Biochemist: This site on SecB, a protein-export protein from Alphaproteobacteria, combines a strand with a neighbouring helix, and mixes greasy side chains with charged ones. How does a 66-residue minibinder cover the first kind while accommodating the second?

The target is: MENTQNNNQQPAGIMIHSQYIKDMSLEIPLAPEIFKEMNKNPNVNVDMGMNSKKMEDGNYNVTLTAKMNADIDGKTLFIVELSYAAVVSVNVPEEHLEPVLYIEMPRLLFPFVRSIIANSLSAAGLPPMLLSPVDFVALYNAKKAREAEEAAKKSA

The starting binder is: GYLWTKKVNYRGYPVTLIYEELDDGTIWYDLEIEYNGKYIIEEGTAPLSKARNLYKEISDYYIDRL

The two are predicted to dock like this:
């Protein structure tokens, strides 16, 4: 009997083989002059993207990508892009596969993405900024709703 | 393809865009604008090349008519 007390953060049927930074960039294109504007509140825009690919060996490569842009009075303060990925085995019933890949895995990766971005901003001489929570269930539901609409069109 | 969400304050209104990149070079999108506790919602398709500015174009259309 395996000891399960230490596995409360991983859903059953998921094994994470690796997590890694696929790509990362940070730019402050108007430095150092833009720092004179730091007494103002920047306008921050965040795009969050996710993708899952089945690998030849049957594992999945799940990527969570964050693009964060900040500006002050229309002038760019910084641009951060991070693609963070994992290689996972998923042994669950077929009806649970997509929820694992599009909800559970992004939820597991999100704290790392949030931390890496905040730490990178701090290291760059900027205030650390934390990504706001993402409703991955809502994103997945929107995806499934559109797939159902498309399937209904083809069947009609 | 990638499933994206963008959340932005555009012209003083909260705007949320969800879109998915499709294999044929198009996207499906769902855009939501919050106005006085109500929501304006537009759903549709577009070429992937339009994804970057889609939230501005759609939001301007509705906000200009508020």
């Amino acid at each position: 009997m395996e000891n399960t007390q230490n596995n409360n953060q991983q859903p059953a049927g998921i094994m994470i083989h690796s997590q890694y930074i696929k790509d990362m960039s940070l730019e402050i294109p108007l430095a150092p002059e833009i720092f004179k504007e730091m007494n103002k509140n920047p306008n921050v825009n965040v795009d969050m993207g996710m993708n899952s690919k089945k690998m030849e060996d049957g594992n999945y490569n799940v990527t969570l990508t964050a693009k964060m842009n900040a500006d002050i009075d229309g002038k760019t303060l910084f641009i951060v892009e991070l693609s963070y990925a994992a290689v996972v085995s998923v042994n669950v019933p077929e009806e649970h596969l997509e929820p694992v890949l599009y909800i559970e895995m992004p939820r597991l990766l999100f704290p790392f993405v949030r931390s890496i971005i905040a730490n990178s901003l701090s290291a760059a001489g900027l205030p650390p900024m934390l990504l706001s929570p993402v409703d991955f269930v809502a994103l997945y539901n929107a995806k499934k709703a559109r797939e159902a609409e498309e399937a209904a069109k083809k069947s009609a | 393809g990638y499933l994206w969400t963008k959340k932005v304050n555009y012209r003083g209104y909260p705007v949320t865009l969800i879109y998915e990149e499709l294999d044929d070079g198009t996207i499906w999108y769902d855009l939501e604008i919050e106005y006085n506790g109500k929501y304006i919602i537009e759903e549709g398709t577009a070429p992937l090349s339009k994804a970057r500015n889609l939230y501005k174009e759609i939001s301007d259309y509705y906000i200009d008519r508020l």

Structural biologist: We can follow that through mutations in the binder, each trial building on the best design so far. All structures and binding outcomes here are predicted by computation, not measured.

Biochemist: Take G1H with W28E. Binder Gly1 grazes SecB Met50 and Asn51, and binder Trp28 rests against SecB Arg146. Would one anticipate weaker binding?

Structural biologist: Yes, weaker binding is predicted. The backbone of binder His1 hydrogen-bonds to SecB Asn51, and binder Glu28 and Asp30 form salt bridges with SecB Arg146. But the new glutamate lies near SecB Glu150. Repulsion or the lost ring may outweigh the gains, though neither mutation is isolated.

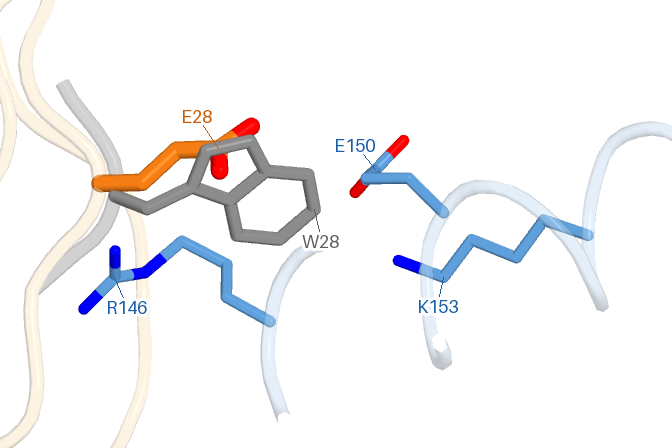
W28E beside SecB Arg146, Glu150 and Lys153, with the old side chain gray, the new one orange and target residues blue. Each close-up shows one of several predicted models, with close polar atoms joined by dashes; a bond that most other predictions lack is treated as absent in the text.

Biochemist: Leu3, in the binder's first strand, pairs its backbone with SecB Met50 and nestles against Met50, Leu139 and Lys143. How does L3A alter recognition?

Structural biologist: Predicted recognition worsens sharply, and no reliable binding arrangement emerges. Alanine is probably too short to fill the space between the target's strand and helix.

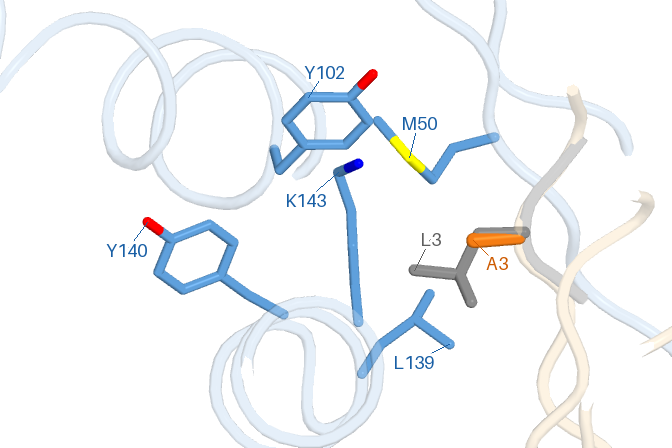
L3A among SecB Met50, Tyr102, Leu139 and Lys143.

Biochemist: Binder Trp4 lies across SecB Asp47, Met48, Gly49, Thr65 and Lys67. Would W4R bind more weakly or more strongly?

Structural biologist: Far more weakly, by prediction, with the binder's placement uncertain. SecB Gly49 has no side chain, which plausibly leaves a flat shelf better suited to a broad ring than to a flexible, charged arginine.

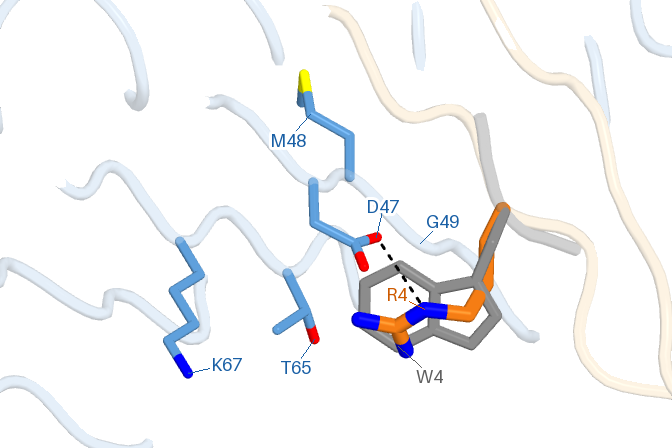
W4R over SecB Asp47, Gly49, Thr65 and Lys67.

Biochemist: Binder Glu20 forms a salt bridge with SecB Lys143, and binder Trp28 meets SecB Arg146. Does E20D with W28Y reduce binding?

Structural biologist: Yes, predicted binding drops steeply, leaving no dependable pose. Both mutations keep the chemical class but shrink the side chain, so reach may matter at either position.

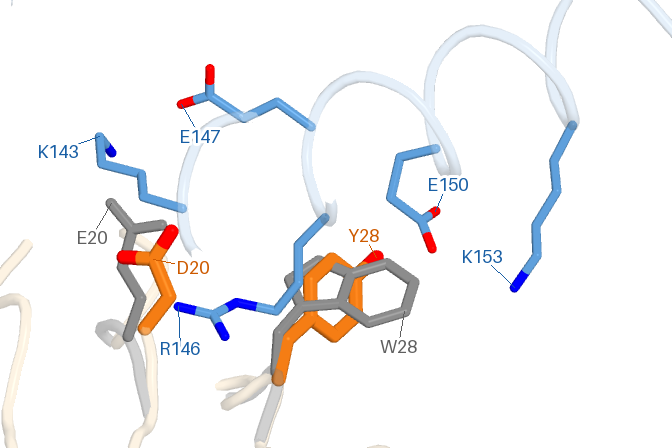
W28Y and E20D near SecB Lys143, Arg146 and Glu147.

Biochemist: That same binder Glu20 also sits near the like charge of SecB Glu147. Does E20K retain, exceed or fall short of the starting binding?

Structural biologist: It is predicted to fall far short, without a settled pose. Reversing the charge probably turns attraction to SecB Lys143 into repulsion, outweighing any benefit near Glu147.

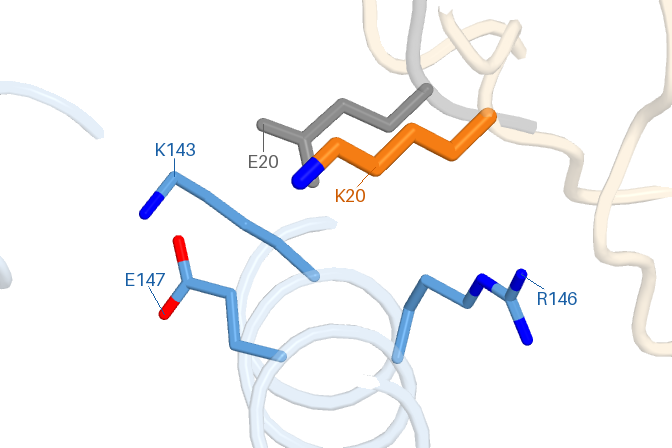
E20K beside SecB Lys143, Arg146 and Glu147.

Biochemist: Consider G1P with Y2F. Beside the lightly engaged Gly1, binder Tyr2 covers SecB Gly49, Met50 and Asn51 and hydrogen-bonds to Thr65. Should we expect poorer binding?

Structural biologist: Yes, poorer binding is expected, so the starting design stays. Binder Phe2 reaches SecB Thr63, and new polar contacts appear, including one from the proline's backbone to SecB Asn51. Losing the bond to SecB Thr65 may cost more, but the proline could also be responsible.

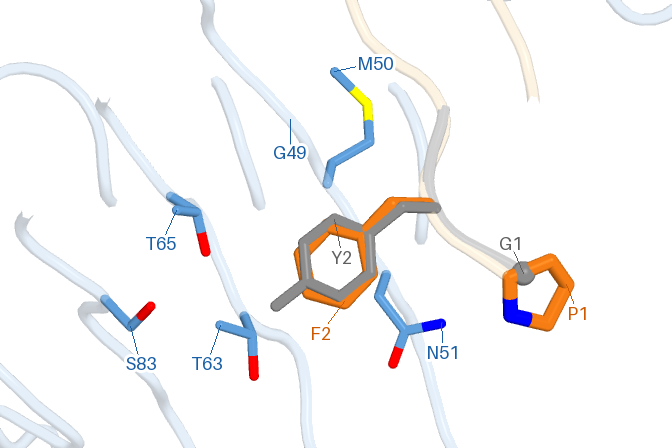
Y2F and G1P near SecB Asn51, Thr63 and Thr65.

Biochemist: How does Y2W, replacing that same hydrogen-bonded loop tyrosine, affect recognition?

Structural biologist: Predicted recognition improves, making this the best design so far. Binder Trp2 lacks the hydrogen bond but spreads over SecB Gly49, Met50, Asn51, Thr63 and Thr65. The larger ring's coverage probably more than repays the loss.

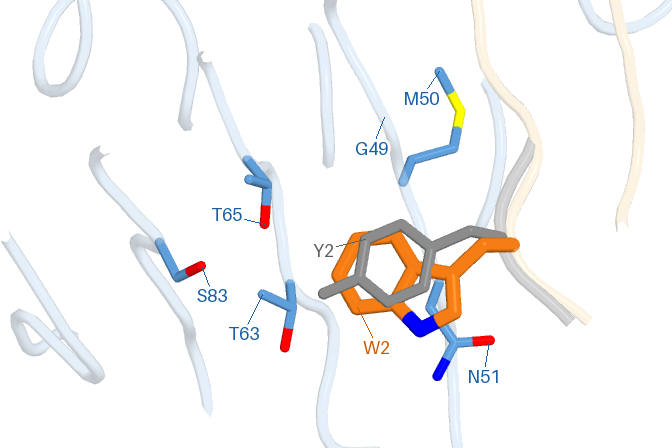
Y2W over SecB Gly49, Met50, Asn51, Thr63 and Thr65.

Biochemist: Would L3Q, at the binder leucine between SecB Met50 and Leu139, weaken or strengthen binding?

Structural biologist: It is predicted to weaken it greatly, with no trustworthy pose. Glutamine has enough length, but burying its polar amide among greasy neighbours is probably costly.

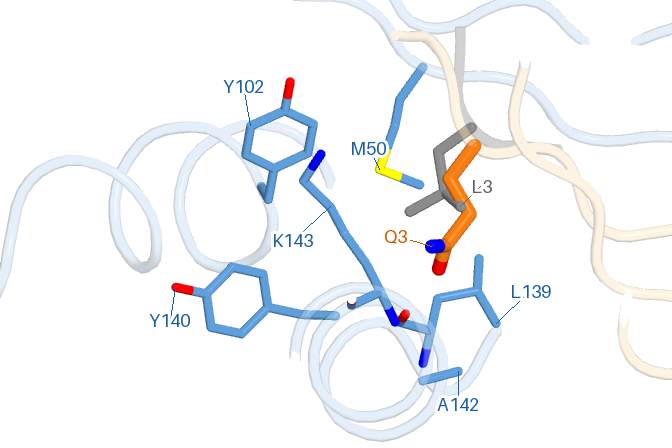
L3Q laid onto the earlier design's pose, among SecB Met50, Tyr102 and Leu139.

Biochemist: Binder Thr5 pairs its backbone with SecB Met48 and touches Met48 and Leu139. Does T5V reduce binding?

Structural biologist: No, predicted binding holds, though the mutation is not adopted here. The similarly shaped valine makes the same contacts, suggesting that the hydroxyl contributes little.

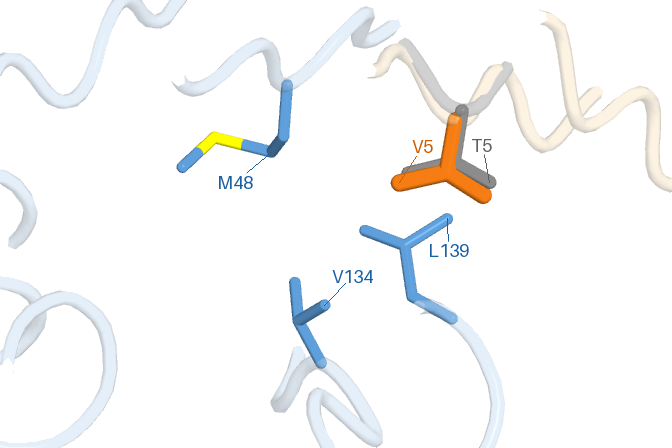
T5V beside SecB Met48, Val134 and Leu139.

Biochemist: Now W2K, K6R and W28R together. Binder Trp2 covers the patch around SecB Gly49, binder Lys6 forms a salt bridge with SecB Asp47, and binder Trp28 lies on SecB Ala142, Lys143 and Arg146. Does this match, exceed or fall short of the best design so far?

Structural biologist: It falls far short in the prediction, and its position is unresolved. Trading two broad rings for flexible cations probably sacrifices packing, but the three effects cannot be separated.

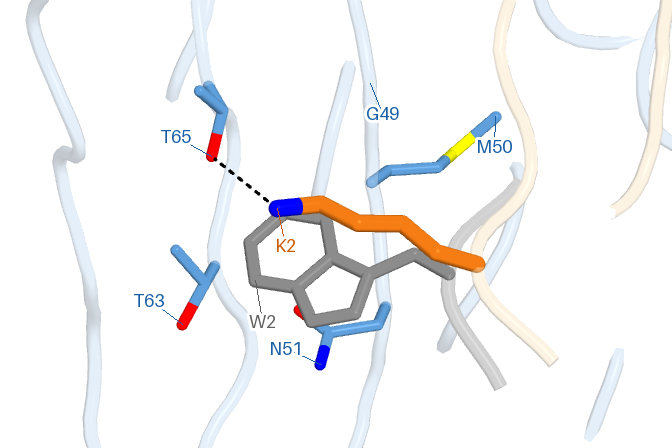
W2K over SecB Gly49, Asn51, Thr63 and Thr65.

Biochemist: What about T5V, K6A and L22K? Binder Thr5 touches SecB Met48 and Leu139, binder Lys6 pairs with SecB Asp47, and binder Leu22 has no lasting contact. Would one anticipate weaker binding?

Structural biologist: No, better binding is predicted, and all three carry forward. Binder Val5 keeps its contacts, Ala6 gives up the salt bridge, and Lys22 just brushes SecB Glu150. Binder Lys7 gains a backbone hydrogen bond with SecB Val46, so longer strand pairing may explain the gain. T5V alone is neutral, which points to the other mutations or the combination.

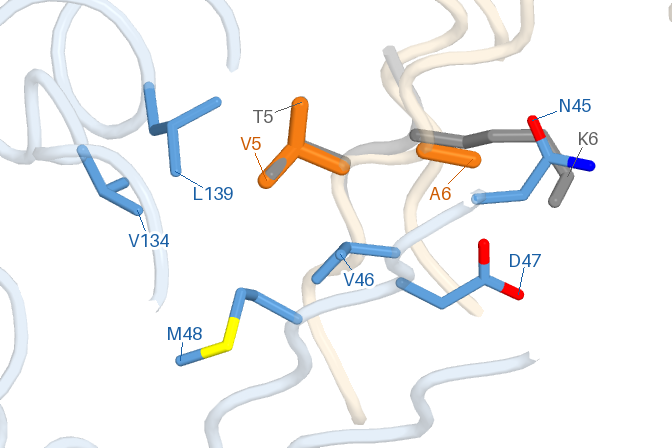
T5V and K6A along SecB Val46, Asp47, Met48 and Leu139.

Biochemist: Binder Leu3 now also touches SecB Tyr102, binder Ile18 meets SecB Leu139 and Ala142, and binder Glu43 forms a salt bridge with SecB Arg146, near Glu149. How do L3M, I18L and E43Q together alter recognition?

Structural biologist: Modelled recognition worsens. The methionine keeps the same partners, but binder Leu18 loses SecB Ala142, and binder Gln43 touches SecB Arg146 without a charge pair. Either loss might contribute, as might methionine's flexibility.

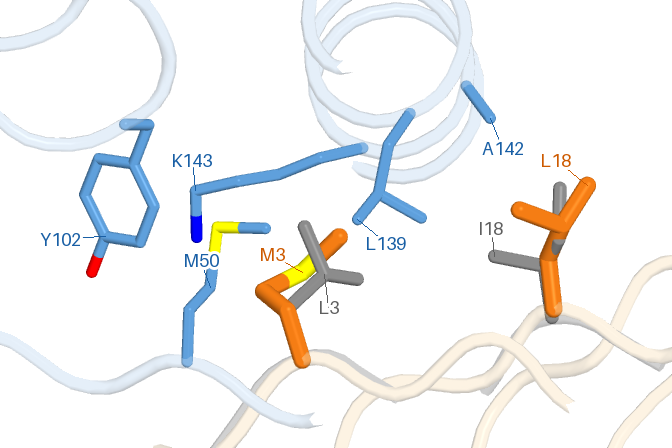
L3M and I18L among SecB Met50, Tyr102, Leu139 and Ala142.

Biochemist: Binder Val8 only skims SecB Asn45. Would V8L bind more weakly or more strongly?

Structural biologist: Probably neither; the predictions are roughly equal, and valine stays. Leucine makes fuller contact with SecB Asn45, but extra hydrocarbon against a polar residue may offer little.

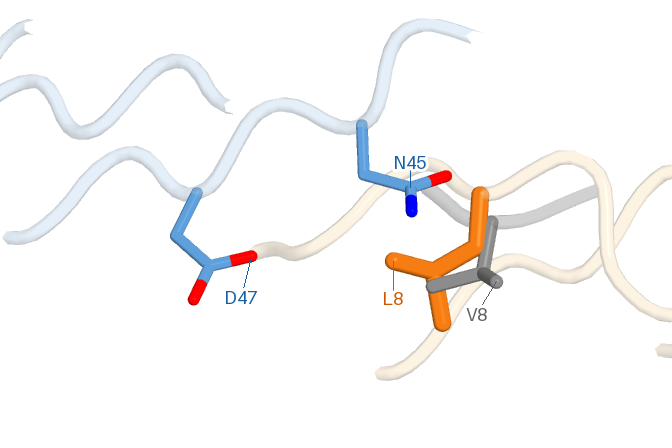
V8L beside SecB Asn45 and Asp47.

Biochemist: Binder Lys7 pairs its backbone with SecB Val46, while binder Glu43 still bridges to SecB Arg146, near Glu149. Does K7Y with E43K reduce binding?

Structural biologist: No, predicted binding increases, and both join the best design so far. Binder Tyr7 keeps the backbone bond and also leans on SecB Val46, while binder Val8 settles against SecB Asn45. Binder Lys43 hardly reaches SecB Arg146. Added strand packing or relief of repulsion from SecB Glu149 could each help.

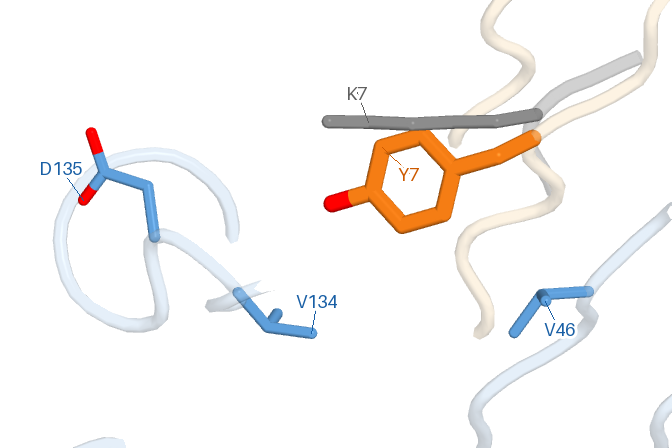
K7Y near SecB Val46, Val134 and Asp135.

Biochemist: Binder Leu3 now sits against SecB Met50, Tyr102 and Leu139. Does L3I retain, exceed or fall short of that design's binding?

Structural biologist: It is predicted to fall short. Isoleucine keeps the backbone bond and the same neighbours, so the contacts do not explain the loss. Branching nearer the backbone may fit less comfortably.

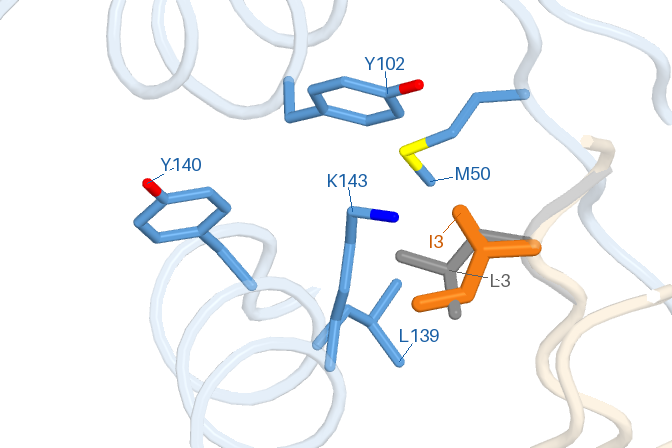
L3I among SecB Met50, Tyr102 and Leu139.

Biochemist: L3F with Y7A changes that leucine and the binder tyrosine resting on SecB Val46. Should we anticipate weaker binding?

Structural biologist: Yes, much weaker binding is predicted. Both backbone bonds survive, but binder Phe3 trades SecB Tyr102 for Lys143, and binder Ala7 loses the packing against SecB Val46. An awkward ring at one position, a missing ring at the other, or both could be responsible.

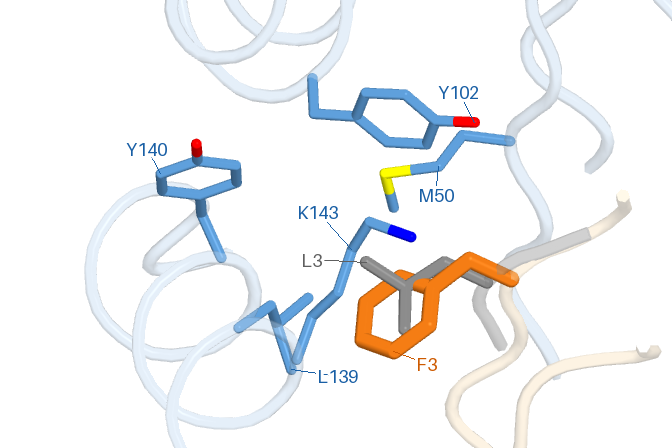
L3F among SecB Met50, Tyr102, Leu139 and Lys143.

Biochemist: Binder Ile18 contacts SecB Leu139 and Ala142, and binder Asp30 forms a salt bridge with SecB Arg146. How does I18Q with D30Q change recognition?

Structural biologist: Predicted recognition worsens. Binder Gln18 keeps only SecB Leu139, binder Gln30 loses the salt bridge, and binder Trp28 parts from SecB Lys143. Together these changes probably loosen the hold on the helix.

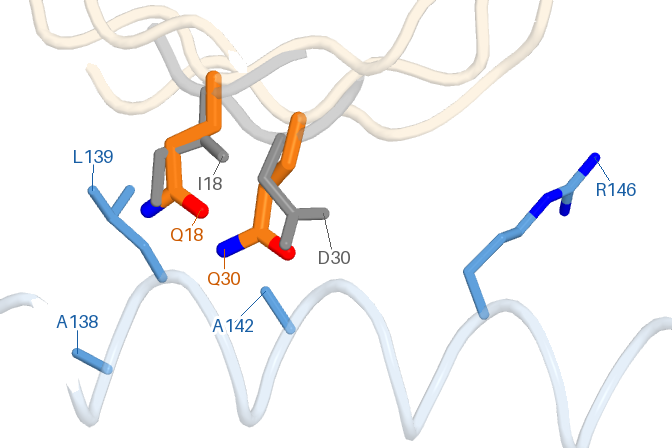
I18Q and D30Q beside SecB Leu139, Ala142 and Arg146.

Biochemist: Binder Glu20 still pairs with SecB Lys143, near Glu147. Would E20R give weaker or stronger binding?

Structural biologist: Weaker, according to the prediction. Binder Arg20 hydrogen-bonds to SecB Tyr102 but puts positive charge beside Lys143. As with E20K, replacing attraction with repulsion is the likely cost.

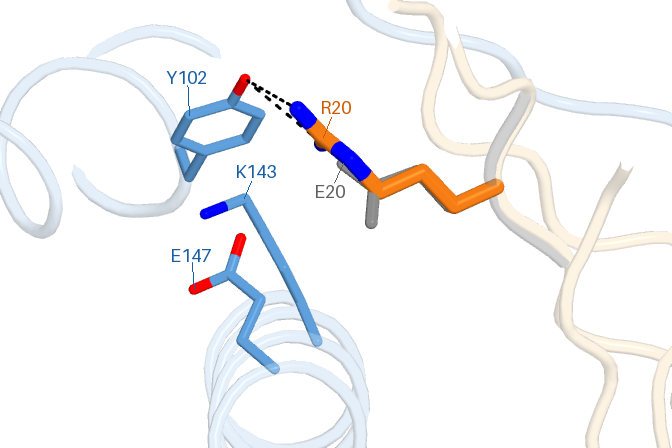
E20R near SecB Tyr102, Lys143 and Glu147.

Biochemist: Which design is best overall?

Structural biologist: The one carrying Y2W, T5V, K6A, K7Y, L22K and E43K. It is predicted to bind far better than the start, with a confidently modelled interface.

Its sequence is: GWLWVAYVNYRGYPVTLIYEEKDDGTIWYDLEIEYNGKYIIEKGTAPLSKARNLYKEISDYYIDRL

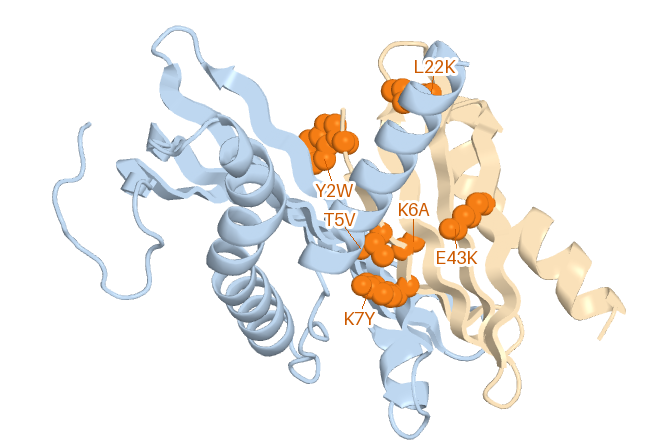
The final complex, with SecB pale blue, the binder pale orange and side chains that differ from the start as orange spheres.

Biochemist: So what does this target want from a binder?

Structural biologist: The predictions favor a strand whose positions 3, 5 and 7 pair with the backbones of SecB Met50, Met48 and Val46. On the binder, they favor tryptophans at 2 and 4 to cover the target's sheet, and leucine at 3, where even isoleucine does worse. Position 5 accepts threonine or valine, and 8 accepts valine or leucine. Binder Ala6, Tyr7, Lys22 and Lys43 have support only in combinations.

Against the helix, the favored design keeps binder Ile18 and Trp28 for packing, with binder Glu20 and Asp30 facing SecB Lys143 and Arg146 respectively. Of these four, only Glu20 is changed on its own. The predictions argue against a small or polar residue at binder position 3, a positive charge at 20, and trading the interface tryptophans for charged side chains.